The target was a DUF3276 family protein from the Bacteroidota/Chlorobiota group.

Target sequence: MEALMPNTNSLYSTMVRAGRTTYFVDVKEAKNGNKYLSISENRINGDEKKRTTVRVFGESIPEFKKAVEDAAAAVAS

Starting minibinder sequence: MSEGERHLEELIRQFAELAKGDKDVELAAFDKEYLLARIFEFSEKYGLSKRARRRYVRELLRVFREAVRRISQ

In silico complex, binder last:
């Protein structure tokens, strides 16, 4: 369960705005030295602030990237 | 300028660009809180001095305050 992993150092961060949502795409380094992709959604709905984070670990990043690229192509078609 | 500092400058620049389009302060404030944490994480990872870290915090807050001022007009 990833909720038990402590926060670690960030190596890279970028942001994308979509309406009242901001997506942060980060590269972080776990304590064991392994890098992972961290995608966070900051969303405001009234007084509620919600942040949801998905982590994609090193070995899965190439396949995740392809899946996102394929999905994006399907959106454009 | 170090690699860590270049990353922080670009991140703050991106925030400044996005903040220009903000119509209320709530999302900008929420994003500011997220980015503030990133400044501390980058500072630790890349070994930035306390003085450098403080400078980037000031820059982030300056960008946020400009957005608040613009929205309040």
């Amino acid at each position: 369960m990833e909720a038990l992993m402590p926060n670690t150092n960030s190596l890279y961060s970028t942001m994308v705005r979509a309406g009242r949502t901001t997506y942060f795409v980060d590269v972080k380094e776990a304590k064991n030295g392994n890098k992972y992709l961290s995608i966070s959604e900051n969303r405001i709905n009234g007084d509620e602030k919600k942040r949801t984070t998905v982590r994609v670990f090193g070995e899965s990043i190439p396949e995740f990237k392809k899946a996102v690229e394929d999905a994006a192509a399907a959106v454009a078609s | 300028m170090s690699e860590g500092e270049r990353h922080l400058e670009e991140l703050i620049r991106q925030f400044a660009e996005l903040a220009k389009g903000d119509k209320d302060v709530e999302l900008a404030a929420f994003d500011k809180e997220y980015l503030l944490a990133r400044i501390f994480e980058f500072s630790e990872k890349y070994g930035l001095s306390k003085r450098a870290r403080r400078r980037y915090v000031r820059e982030l807050l300056r960008v946020f305050r400009e957005a608040v001022r613009r929205i309040s007009q």

All the structures and binding effects described here were predicted by computation, and none was measured at the bench.

The first mutant, Y34V with F42R, was predicted to bind the target far less avidly than the starting design. Both changes lay on the binder's second helix. Y34 had rested against target F24, S40 and R51 and hydrogen-bonded to D26 and S40, while F42 had covered the target strand from S10 to S13. The mutant could not be placed reliably, and neither lost ring could be blamed alone.

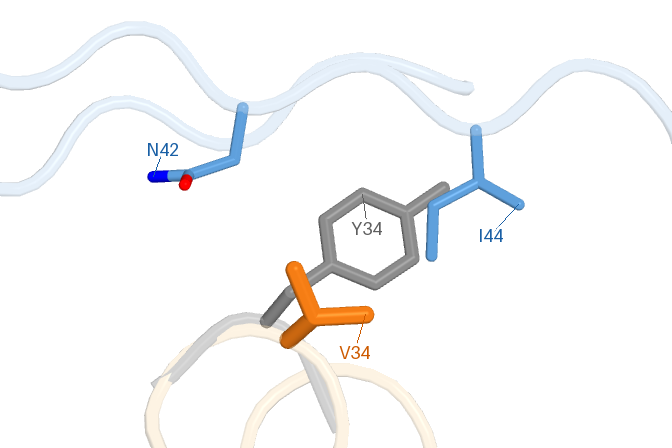
Y34V near target N42 and I44, with the old binder laid onto the new pose, the old side chain in gray, the new one in orange and target residues in blue. Here and below, any dashes link polar atoms that lie close in one sampled model; some don't hold up in repeat predictions, and the text doesn't count them.

Against the target, the D22W form performed far worse in the prediction than the starting design. D22, in the loop between the binder's first two helices, had formed a salt bridge with target R17. Tryptophan removed the charge and added considerable bulk, but without a trustworthy model of the complex those effects could not be separated.

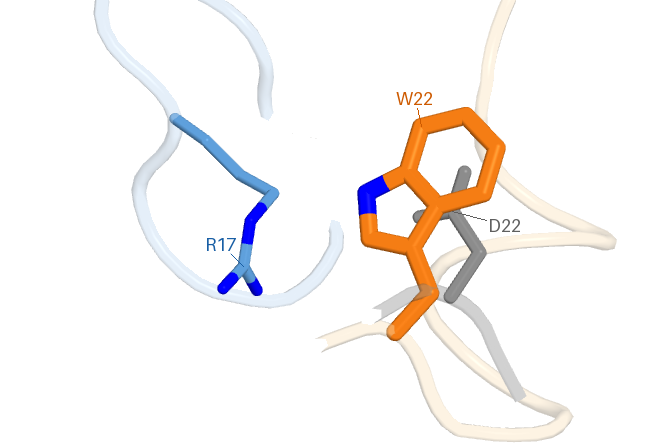
D22W shown with target R17.

On the next prediction, D22N with L27F would make binding much weaker. Asparagine kept roughly the shape of aspartate but gave up the charge facing target R17. L27, early in the second helix, had nestled among target R17, R20 and I44, where a rigid ring might fit poorly. No convincing arrangement emerged to show which change mattered more.

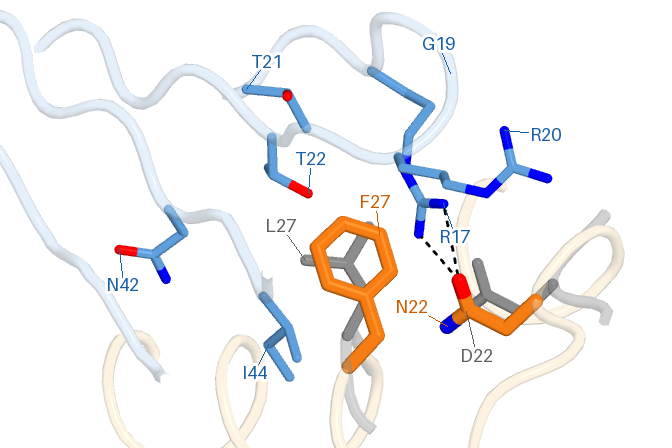
L27F and D22N with target R17, R20, I44 and their neighbors.

Versus the starting design, the Y34F and F42R variant was predicted to be the weaker binder. It lacked the tyrosine hydroxyl for bonding to target D26 and S40, as well as the ring over target S10 to S13, and its placement was uncertain. Still, it suffered less than Y34V had alongside the same F42R, suggesting that a ring at binder position 34 was worth keeping.

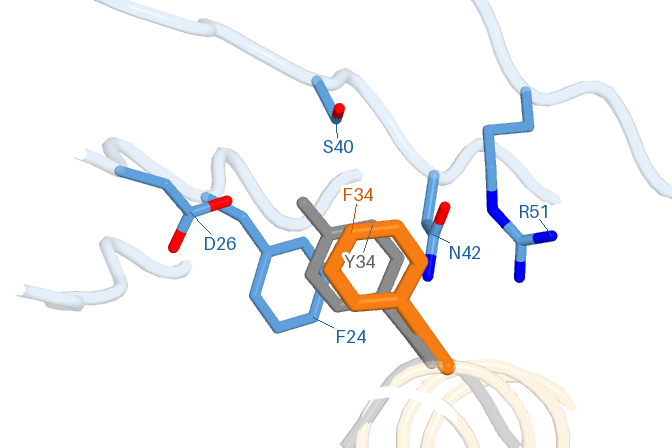
Y34F with target F24, D26, S40, N42 and R51.

As far as modelled binding went, D22Q was about neutral, and the starting design was retained. Glutamine only grazed target R17, which lost its salt bridges to both binder positions 22 and 31 but gained a hydrogen bond to the backbone of binder L18. Binder L27 exchanged target R17 for T21 and N42. These adjustments may have compensated; in any case, the charge at position 22 appeared dispensable.

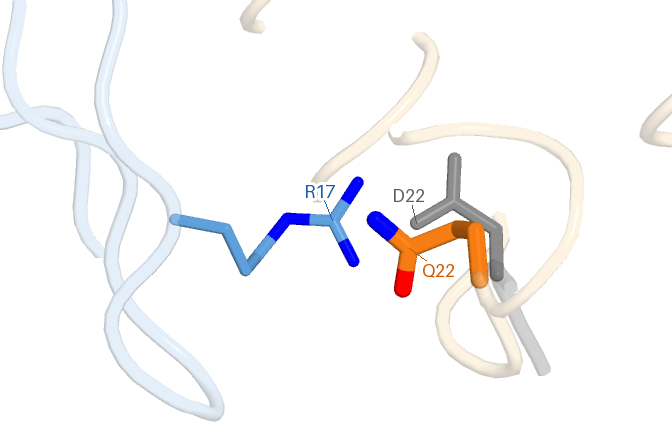
D22Q shown with target R17.

The F30I mutant was expected to bind less avidly than the starting design. F30, on the second helix, had spread across target N42, I44, K49, K50 and R51. Isoleucine is also hydrophobic, but its shorter, branched side chain probably could not span that patch. There was no dependable structure to confirm this.

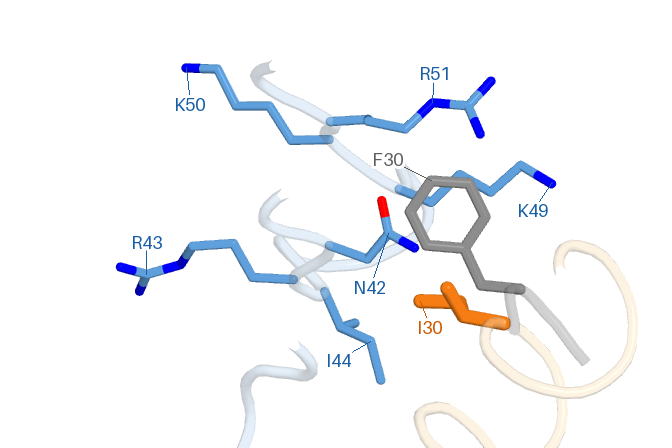
F30I with target N42 to I44 and K49 to R51.

The L27F form, this time alone, performed worse in the calculation than the starting design and found no well-defined position on the target. Leucine may simply have fitted better between target I44 and the long side chains of R17 and R20. The penalty was smaller than for the earlier pair, which suggested that D22N had added harm there, even though glutamine was tolerated at that site.

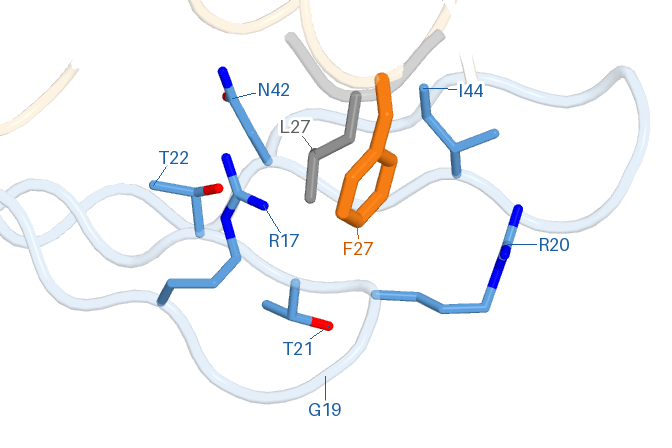
L27F with target R17, G19 to T22, N42 and I44.

According to the model, E10R would make binding much stronger. E10, on the first helix, had made no lasting contact with the target. Arginine lay against target Y12 and hydrogen-bonded to the backbone of S13, while farther away binder L27 picked up target T21. Arginine's length, flat end and hydrogen-bond donors plausibly suited an aromatic ring beside an accessible backbone. This mutant became the best design so far.

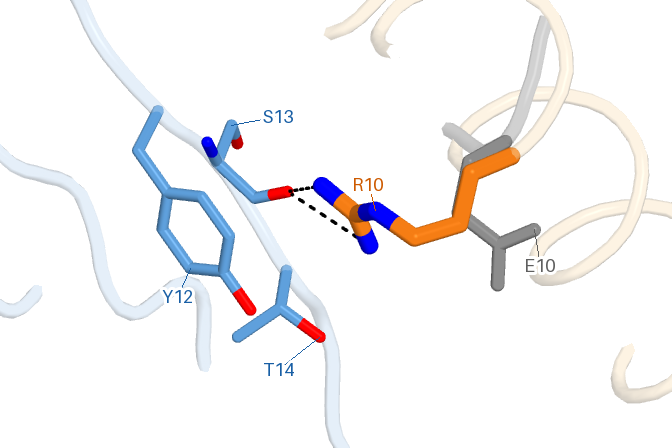
E10R with target Y12, S13 and T14.

Versus that design, the F30L variant was computed to be much the weaker binder. Leucine replaced the ring that had covered target N42, I44 and K49 to R51, and the complex could no longer be modelled with confidence. Taken with F30I, this implied that the patch needed a broad, flat surface as well as hydrophobicity.

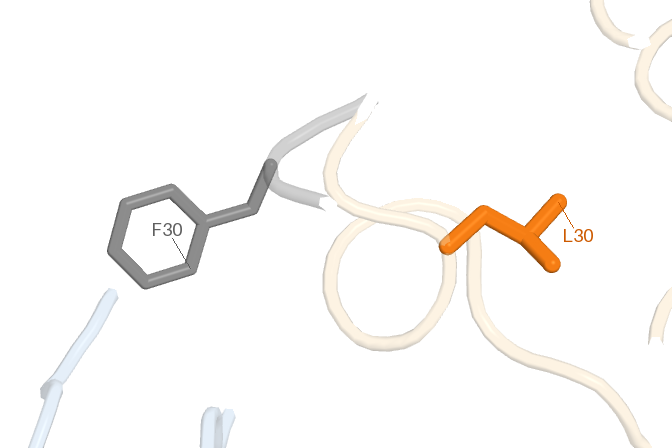
F30L, with the old binder laid onto the new pose and no target residue near enough to draw.

For predicted binding, H7L with L27D was strongly detrimental. On the first helix, leucine kept the histidine's contact with target Y12. Aspartate at binder position 27 formed a salt bridge with target R20 but abandoned R17, T21, N42 and I44, and binder D22 and D31 both lost their bridges to target R17. The contacts pointed toward a cost of exchanging leucine for another acid in an already acidic stretch, though neither change was tested alone.

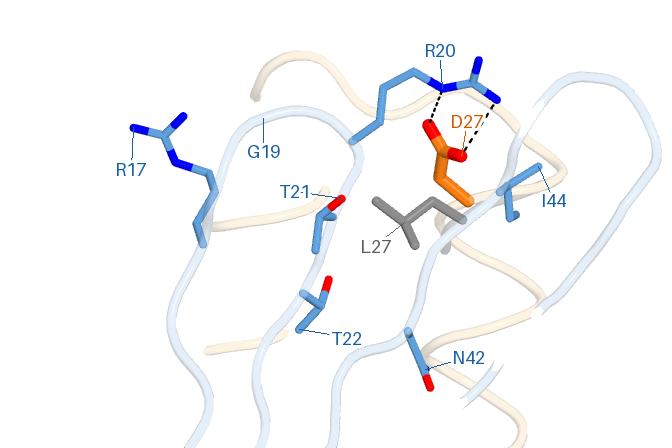
L27D with target R17, R20, T21, N42, I44 and nearby residues.

The F42M mutant was predicted to bind more avidly than the best design so far, and was carried forward with E10R. Methionine kept the ring's contacts with target S10, Y12 and S13 but let go of target L11, and binder Y34 recovered its hydrogen bond to target S40. A flexible, unbranched side chain may have settled more comfortably against the strand, although the contacts alone did not explain the gain.

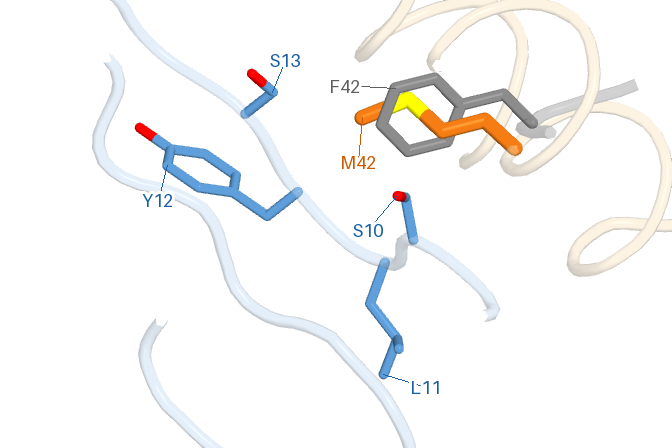
F42M with target S10, L11, Y12 and S13.

Against the target, the form with R38Q and K45A performed better in the prediction than the best design so far, and both second-helix changes were kept. R38 had hydrogen-bonded to target S10 while holding its positive charge near target K28. Glutamine removed that likely repulsion and bonded to target S10, S13 and D26. Alanine at binder position 45 still touched target N9 but gave up the lysine's contact with target L11 and its salt bridge to E29. The glutamine's chemistry offered an attractive explanation, but the improvement belonged to the pair.

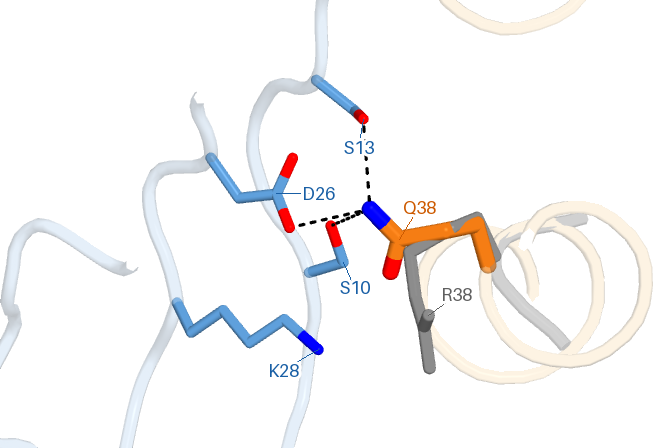
R38Q with target S10, S13, D26 and K28.

As computed, M42L would make binding weaker than in this updated design. Methionine had been touching target S10 and Y12, whereas leucine touched target S10 and L11. Binder R10 also lost its hold on target Y12. The branched side chain perhaps disturbed the fit around that tyrosine, and methionine stayed.

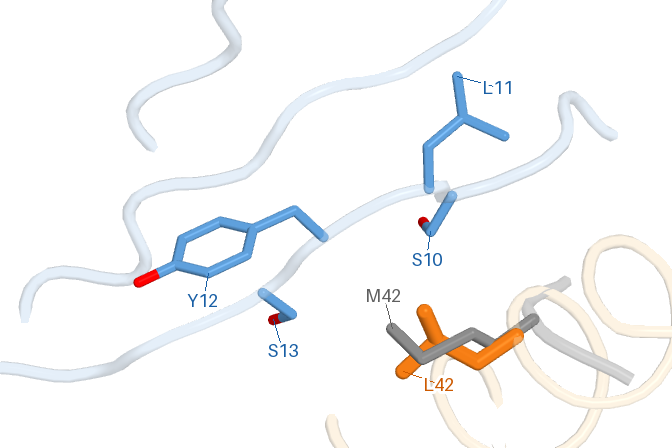
M42L with the target strand from S10 to S13.

Versus the best design so far, the F30Y and D31P variant was expected to be far the weaker binder. Tyrosine kept most of the phenylalanine's contacts, losing target K50 and a backbone hydrogen bond to target N42. Binder D31 had formed a salt bridge with target R17, hydrogen-bonded to T22 and N42, and touched M15 and F24; proline retained only F24. Proline could also have strained the second helix, but its share of the damage was not isolated.

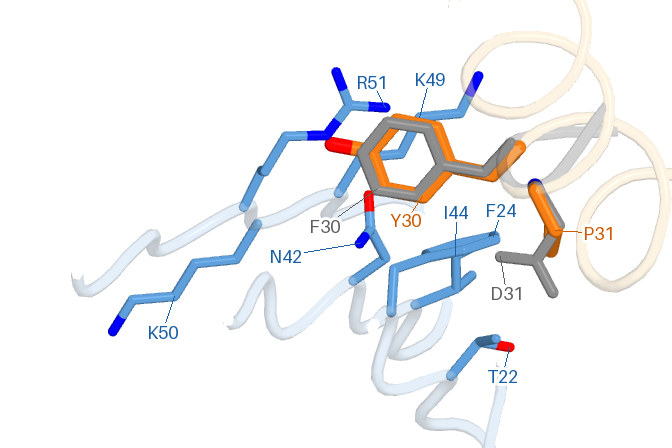
F30Y and D31P with target T22, F24, N42, I44 and K49 to R51.

As far as predicted binding went, L11R in the binder's first helix was highly detrimental. Leucine had sat against target S13 and M15. Arginine kept M15 and reached target D26 to form a salt bridge, but binder H7 and R10 both came away from target Y12, and R10 lost its bond to the target S13 backbone. The new ion pair apparently could not repay that disruption.

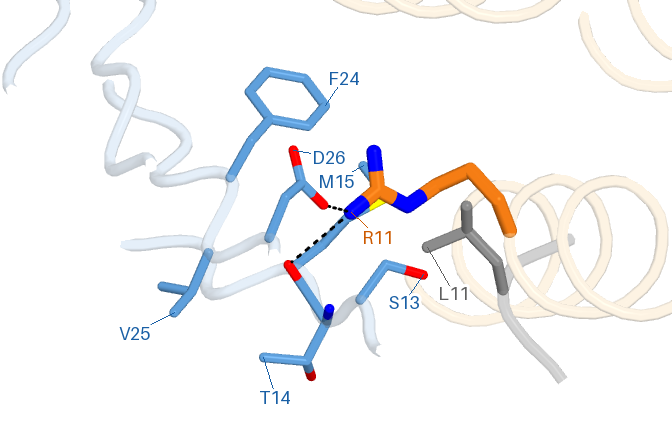
L11R with target S13 to M15 and F24 to D26.

The mutant combining H7Y and D22K was modelled to bind less avidly than the best design so far. Tyrosine preserved the contact with target Y12, while lysine lost the bridge to target R17 and found no steady partner. Since D22Q had shed that bridge at little cost, a positive charge near R17 or the larger ring at binder position 7 may have been responsible.

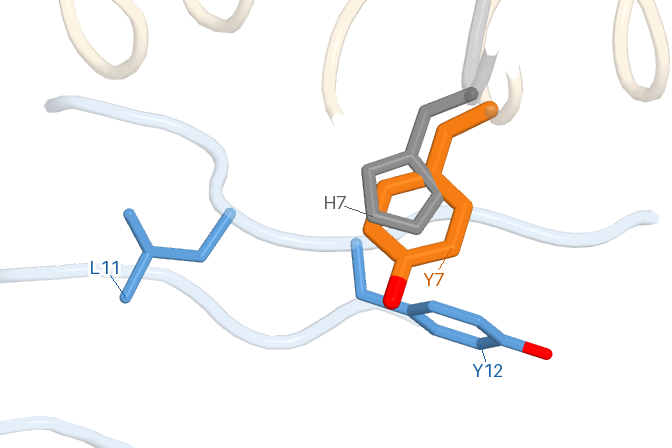
H7Y with target L11 and Y12.

The E33D form performed roughly on a par with the best design so far in the calculation, and was not adopted. E33, on the second helix, had formed a salt bridge with target K49, which the shorter aspartate did not maintain. That bridge probably contributed little, as is common for ion pairs exposed to water.

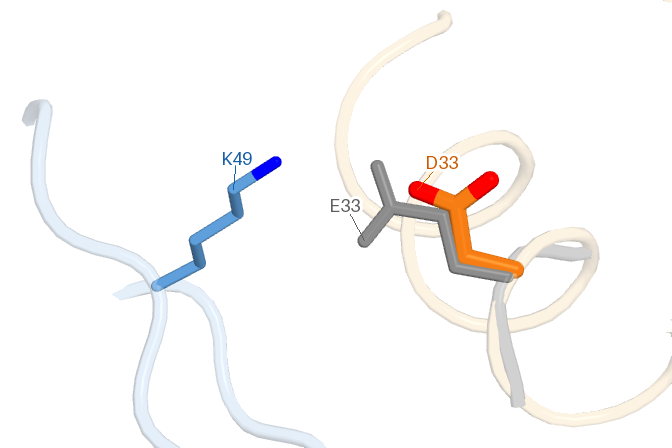
E33D shown with target K49.

By prediction, M42R would make binding much weaker. Arginine left the methionine's place against target S10 and Y12 and instead hydrogen-bonded to the backbone of target V27. Binder R10 lost target Y12 and S13, and binder L11 also lost target S13. A long, charged side chain seemed poorly accommodated here, consistent with both earlier mutants containing F42R.

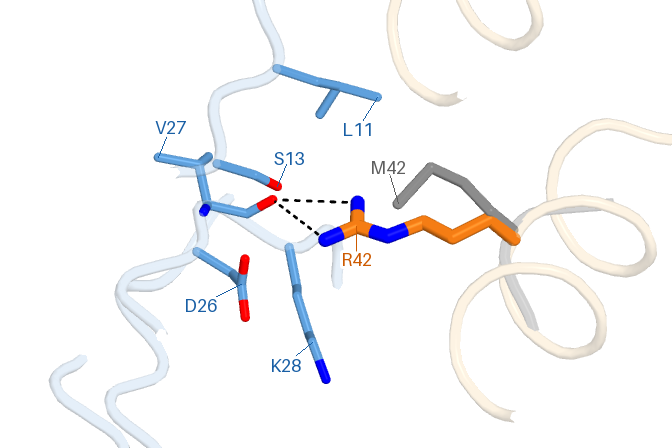
M42R with target L11, S13, D26, V27 and K28, the old binder laid onto the new pose.

The best design overall carried E10R, R38Q, F42M and K45A. It was predicted to bind far better than the starting design, with a confidently modelled interface.

Final sequence: MSEGERHLERLIRQFAELAKGDKDVELAAFDKEYLLAQIFEMSEAYGLSKRARRRYVRELLRVFREAVRRISQ

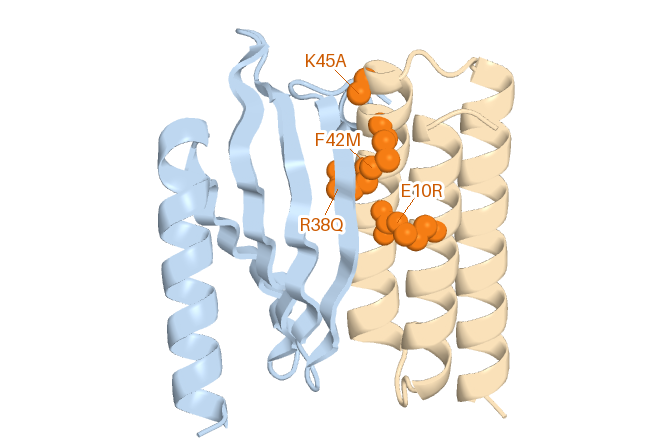
The whole final complex, with the target in pale blue, the binder in pale orange and the side chains that differ from the start as orange spheres.

The predictions favored a binder that held closely to the target strand from S10 to M15. Arginine at binder position 10, engaging target Y12 and the S13 backbone, gave the clearest single gain. Nearby on the binder, leucine suited position 11, and methionine suited position 42 better than phenylalanine or leucine, while arginine was very costly at both. Glutamine at 38 and alanine at 45 were favored as a pair.

Across the rest of the target's sheet, the models preferred a binder with leucine at 27, phenylalanine at 30 and, on the evidence of paired changes, aspartate at 31 and an aromatic residue at 34. The salt bridges from binder positions 22 and 33 looked expendable, although tryptophan at 22 was strongly disfavored. The predictions also argued against aliphatic replacements at 30, a ring at 27, probably proline at 31, and new salt bridges bought at the expense of existing close packing.